Researcher: The target is a YbjN domain-containing protein from Thermofilum, and the binder is a 74-residue minibinder.

Target sequence: MRPVGRIEDLVSEISSELNKKGIDNIISEDSRSIITYMKTTSGRILPFTITLEEEYSLLMLPIEISSKPDIQSLEELGKDLLLQGIKVYLLSFTSELSGLVFEYPPITSIEDLHKYLEKTVEVLEKYFSSFQEIIYGHEETILQT

Starting binder: SLKEKLRKLFRLILSLPRPVRRAPDYIEFYAPVDGELRLVRVRRISGSYFEAEGPLDPDYVRRLLETIAAILRS

Backbone model:
Amino acid sequence: MRPVGRIEDLVSEISSELNKKGIDNIISEDSRSIITYMKTTSGRILPFTITLEEEYSLLMLPIEISSKPDIQSLEELGKDLLLQGIKVYLLSFTSELSGLVFEYPPITSIEDLHKYLEKTVEVLEKYFSSFQEIIYGHEETILQT
Amino acid sequence: SLKEKLRKLFRLILSLPRPVRRAPDYIEFYAPVDGELRLVRVRRISGSYFEAEGPLDPDYVRRLLETIAAILRS
């Protein structure tokens, strides 16, 4: 594999790896993004995108929201996670649709992908209640409708 | 089936998750607006929070959210 400067080749390799594991995925037309899903240890289905660029990689989860998030609490969590080397932010596209983004260094190998996916699941599971309170104002819902 | 629902979701989110342009205080995406893909800007409101400037296509948003809900029910 030739890691640096060959984003499209790496995306194809990632898709092939997912296909071997029986995990459905599609590749964007520009061959720089993969849309797929993961399962957490608790069995939750988390659809997400992986976007590869030369200077960063993004994992984004689409999220239904019903109200404006608690911005102050989101800032506090974001700062805490950043101190741990984890860059997380929320993109509000509409009053009902947001994207929770985990930003990583460039993915240059399948091993990088596995590392960042594992970290993303770990953070989502560890901070599950915090994300739910910030986004929904309560703990009833997990990546909701 | 779950696979069919996931494939539908995948097609719907293709236009949102890929930033086209990054700057310190905004990110731009191509997203559906009035049935066409248009450049949509999300602007930094604070360090960890961004909001879109202008609406997305409401039919697109509805279809996306319905598909997410269907996945969660399965």

Where does the binder sit?

Modeller: Its helices lie across the target's strands, and its fourth strand pairs with a target strand beside a helix. All structures and outcomes here are computed, not measured, with binding changes reflecting how a structure predictor rates each variant's interface.

Researcher: Each variant mutates the incumbent, the best binder so far. What does Val61His do?

Modeller: Val61, in the binder's second helix, only grazes target Thr94, Glu96 and Leu97. The variant ranks worse. It has no reliable pose, so its contacts are unknown, though histidine may be awkwardly large here.

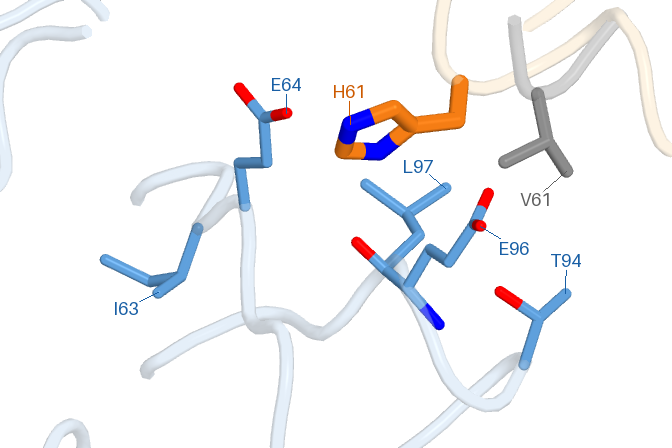
Val61His near target Thr94, Glu96 and Leu97, with the old side chain gray, the new one orange and target residues blue. The close-ups each come from a single predicted structure, whose polar contacts are dashed; a bond that most other predictions lack is treated as absent in the text.

Researcher: And Tyr49Thr?

Modeller: Tyr49, on the binder's fourth strand, nestles among target Pro69, Ile71, Leu74, Leu90 and Ser92. With threonine, the design is predicted to bind worse. Its placement is uncertain, but a short side chain probably cannot cover this largely hydrophobic patch.

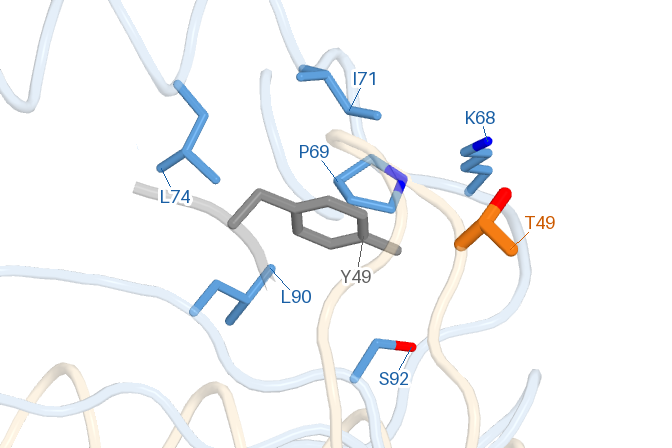
Tyr49Thr with target Pro69, Ile71, Leu74 and Leu90.

Researcher: What about Arg22Leu?

Modeller: Arg22, on the binder's first strand, rests against target Tyr56 and forms a salt bridge with Glu103. Leucine ranks worse. No dependable pose emerges, although losing the charge pairing is a plausible cause.

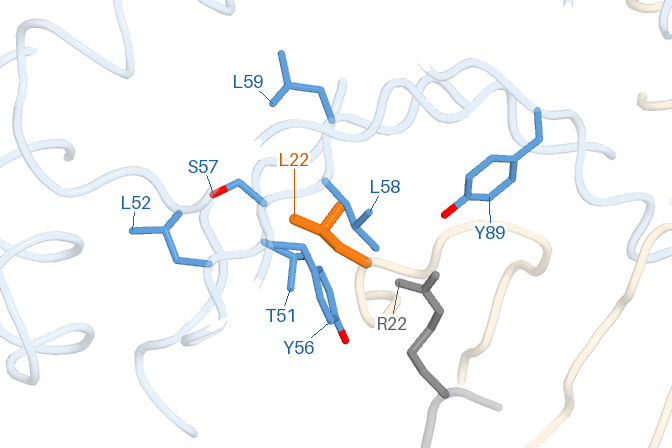
Arg22Leu with target Tyr56, Leu58 and Tyr89.

Researcher: How does Arg18Lys/Leu56His/Val61Leu fare?

Modeller: In the binder's loops, Arg18 forms salt bridges with target Asp30 and Glu53, close to the like-charged Arg32, and Leu56 touches target Thr94. Binder Val61 makes only glancing contact. The combination is predicted to bind worse. Without a trustworthy structure or separate variants, the cause stays open.

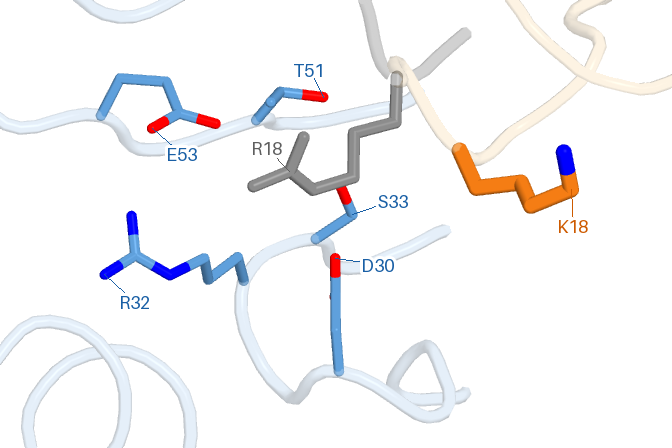
Arg18Lys with target Asp30, Arg32 and Glu53.

Researcher: What happens with Arg22Ala?

Modeller: This trims the side chain that reaches target Tyr56 and Glu103. It ranks worse, and its contacts are unresolved. Since leucine and alanine both fall short, arginine's charge and reach probably matter more than bulk alone.

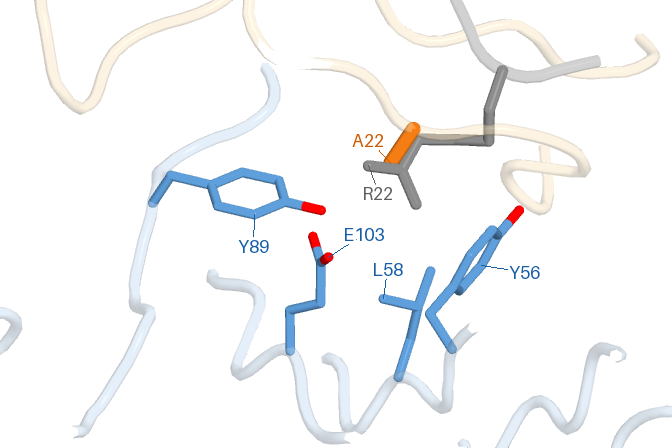
Arg22Ala with target Tyr56 and Glu103.

Researcher: And Ser48Gly?

Modeller: Ser48, in the loop before the binder's fourth strand, touches target Leu74 and Tyr89, while its backbone hydrogen-bonds to Glu75 and Leu90. Predicted binding is worse, with no settled pose. Glycine could make the same backbone bonds, so added flexibility or lost side-chain contact may be responsible.

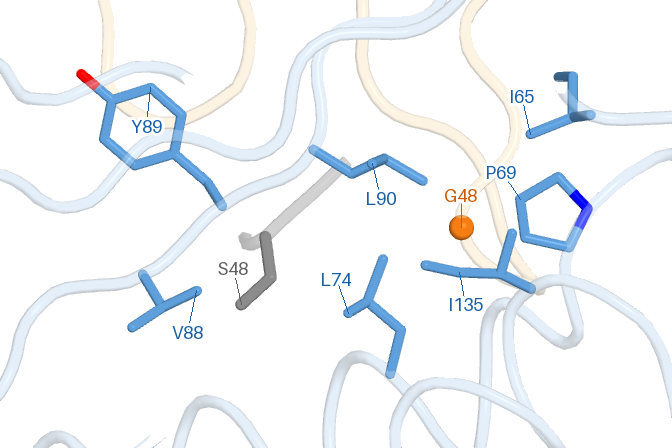
Ser48Gly with target Leu74, Tyr89 and Leu90.

Researcher: What of Arg18Asn/Ser46Ala/Glu51Asp?

Modeller: Binder Arg18 pairs with target Asp30 and Glu53, Ser46 hydrogen-bonds to target Glu75, and Glu51 forms a salt bridge with target Lys68. This variant ranks worse and cannot be placed reliably. Removing a charge, deleting a hydroxyl and shortening an acid could each disturb a polar contact.

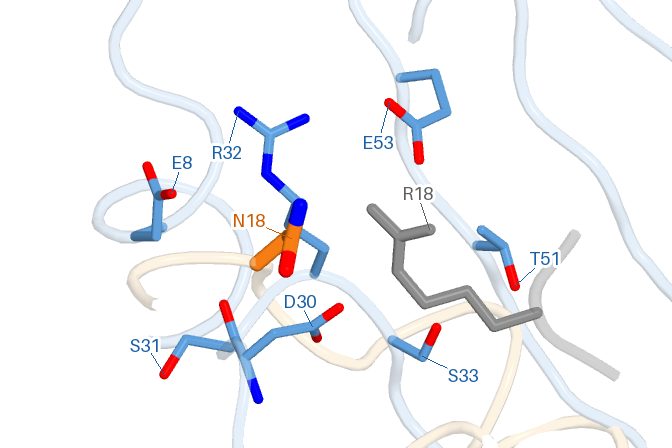
Arg18Asn with target Asp30, Arg32 and Glu53.

Researcher: How about Phe10Leu/Tyr49Ser/Val61Ile?

Modeller: Phe10, in the binder's first helix, lies against target Asp24, Asn25, Ile26, Ile35 and Thr36. Binder Tyr49 covers the hydrophobic patch, and Val61 skims the surface. The design is predicted to bind worse. Its geometry is unclear; losing the aromatic rings may cost packing, but no mutation is isolated.

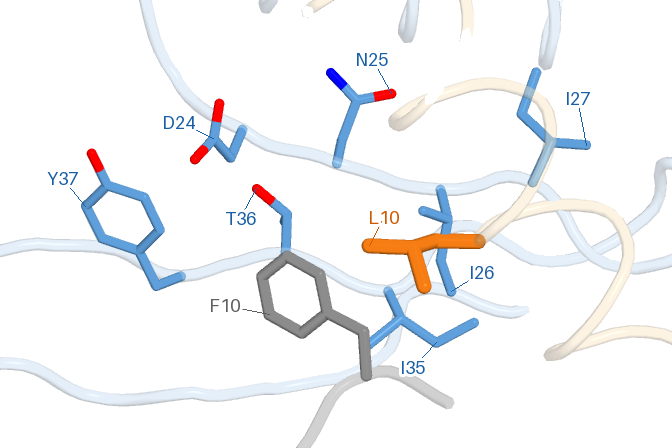
Phe10Leu with target Ile26, Ile35 and Thr36.

Researcher: And Tyr49Glu/Phe50Ile/Leu65Met?

Modeller: Next to binder Tyr49 and its patch, Phe50 contacts target Tyr89 and Leu91 and pairs its backbone with Leu90 and Ser92. Binder Leu65, in the second helix, meets target Glu64 and Glu96. The result ranks worse, without a credible pose. Putting a charge among hydrophobic residues is one possible cost.

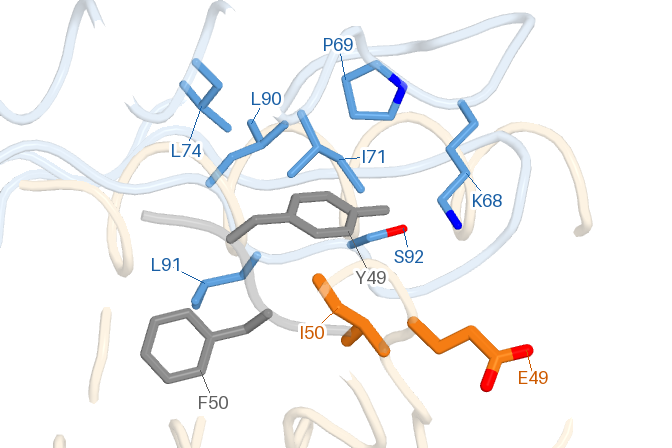
Tyr49Glu and Phe50Ile with target Ile71, Leu74, Leu90 and Leu91.

Researcher: What does Arg11Ile/Leu16Ile/Val61Tyr do?

Modeller: In the binder's first helix, Arg11 brushes target Ile26 and Leu16 brushes target Met60, while Val61 sits lightly by target Thr94. The variant is predicted to bind worse. It has no reliable placement, and those faint contacts do not explain the result.

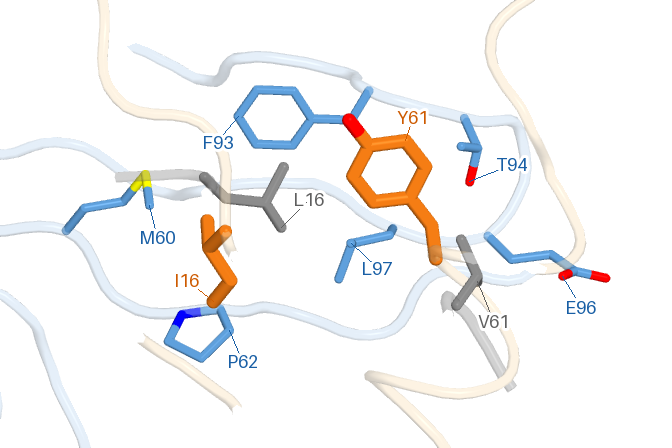
Val61Tyr and Leu16Ile with target Met60, Phe93, Thr94 and Leu97.

Researcher: And Lys3Tyr/Glu51His/Leu56Asn?

Modeller: Lys3, in the binder's first helix, leans on target Asp24. Binder Glu51 pairs with target Lys68, and Leu56 touches target Thr94. This ranks worse too. The new contacts are uncertain, though giving up the salt bridge may contribute.

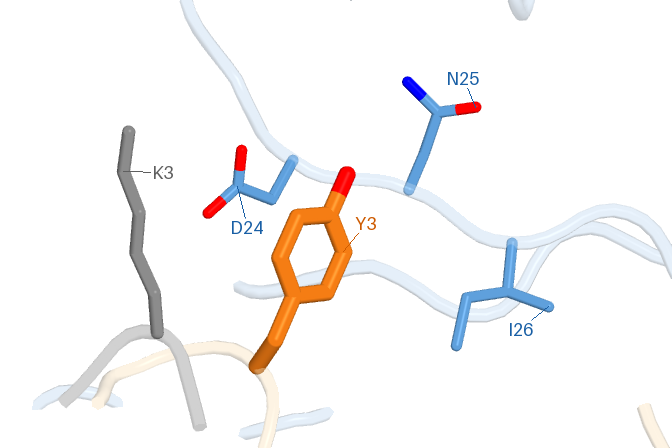
Lys3Tyr with target Asp24, Asn25 and Ile26.

Researcher: How does Tyr49Gln compare?

Modeller: It replaces the ring lying against target Pro69, Ile71, Leu74 and Leu90. The variant ranks worse, so the starting design remains the incumbent. No firm pose is available, but length without a broad ring seems insufficient here.

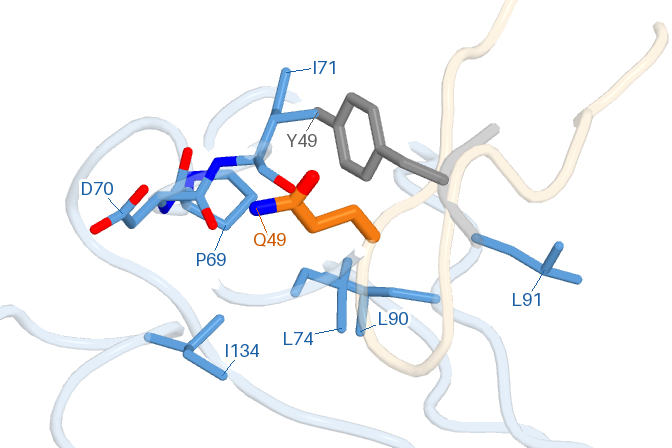
Tyr49Gln with target Pro69, Ile71, Leu74 and Leu90.

Researcher: What about Gly47Pro?

Modeller: Gly47, in the loop between the binder's third and fourth strands, hydrogen-bonds through its backbone to target Glu75. The variant is predicted to bind far better and becomes the incumbent. Proline cannot donate that bond, but it rests against Glu75, and binder Ser48 gains a hydrogen bond to the same residue. The ring probably stiffens the loop in a shape suited to strand pairing.

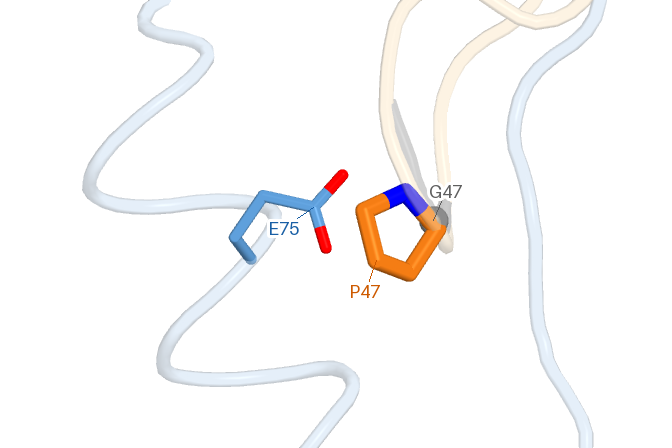
Gly47Pro with target Glu75.

Researcher: With Pro47 carried forward, what does Tyr49Val do?

Modeller: The tyrosine still contacts target Pro69, Ile71, Leu74, Leu90 and Ser92. Valine ranks far worse, leaving no convincing pose. Taken with threonine and glutamine, this suggests that the patch needs a large aromatic surface, which a small hydrophobic group cannot supply.

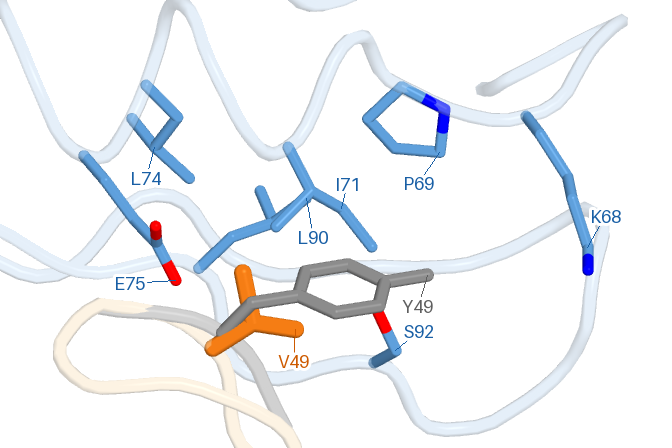
Tyr49Val with target Pro69, Ile71, Leu74 and Leu90.

Researcher: And Pro17Ser/Val42Ala/Ser48His?

Modeller: Pro17, ending the binder's first helix, touches target Thr49 and Met60. Val42, on its third strand, meets target Phe93. Binder Ser48 contacts target Leu74 and Tyr89 and bonds to Glu75 and Leu90. This variant ranks far better, and all three mutations join Pro47 in the incumbent.

Binder Ser17 keeps proline's contacts and adds a backbone hydrogen bond to target Thr51, while Ala42 only grazes target Leu91. Binder His48 retains the backbone bonds, lies against target Glu75 and Gly78, and hydrogen-bonds to the backbone of Val88. Elsewhere, binder Leu6 gains contact with target Ile35, and Phe10 with target Ser33 and Ile34. The new bonds and a better-seated helix may explain the gain, but no single mutation can take the credit.

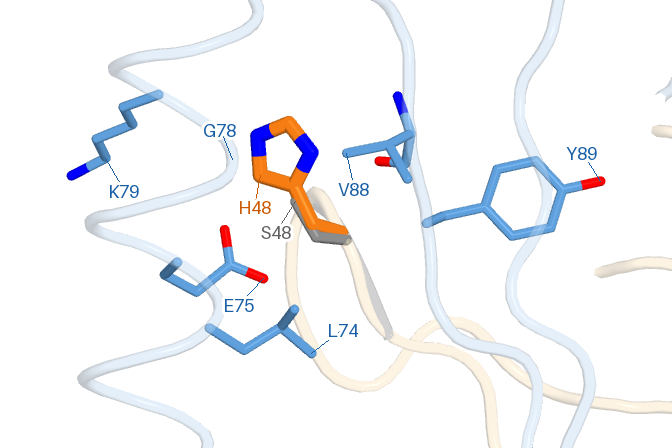
Ser48His with target Glu75, Gly78 and Val88.

Researcher: How does Leu16Arg/Arg22Leu/Phe50Ser fare?

Modeller: In the incumbent, Leu16 touches target Phe93, Arg22 engages target Tyr56 and Glu103, and Phe50 lies against target Tyr89 and Leu91. The variant is predicted to bind far worse, so the incumbent stays.

Binder Arg16 finds no consistent partner, Leu22 touches the same residues without the salt bridge, and Ser50 keeps the strand pairing but loses the ring's packing. Binder Leu14 gains contacts, while Lys3 and Phe10 lose some. Backbone pairing apparently cannot make up for the combined loss of packing and charge pairing.

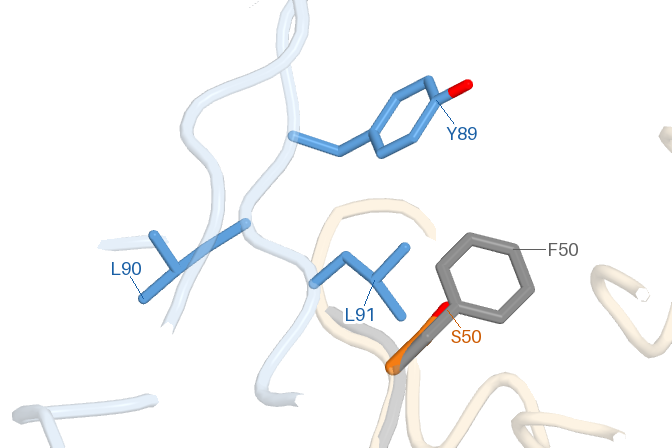
Phe50Ser with target Tyr89, Leu90 and Leu91.

Researcher: Which design ranks best overall?

Modeller: The one carrying Pro17Ser/Val42Ala/Gly47Pro/Ser48His. It is predicted to bind far better than the start, with a confidently modelled interface.

Its sequence: SLKEKLRKLFRLILSLSRPVRRAPDYIEFYAPVDGELRLVRARRISPHYFEAEGPLDPDYVRRLLETIAAILRS

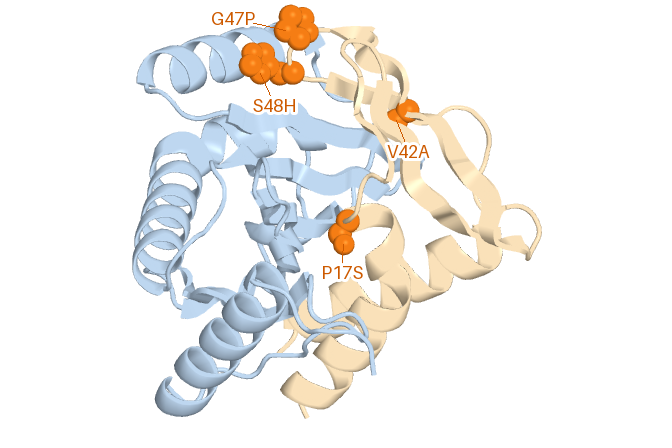
The whole complex, with the target pale blue, the binder pale orange and side chains that differ from the start as orange spheres.

Researcher: What does this target want from a binder?

Modeller: The predictions favor a binder strand paired with target Leu90 and Ser92, with a large aromatic, Tyr49, covering the neighboring hydrophobic patch. They favor a rigid Pro47 beside target Glu75, and a long, positive Arg22 reaching target Glu103. Single mutations support those three side chains.

Binder His48, Ser17 and Ala42 are favored as a set. The case for aromatic Phe10 and Phe50, hydrophobic Leu16, and charged Arg18 and Glu51, which face target Asp30 and Lys68, rests on modelled contacts and combined mutations, so it is less certain.

On the binder, the predictions argue against small or non-aromatic polar residues at position 49, leucine or alanine at 22, glycine at 48 and histidine at 61.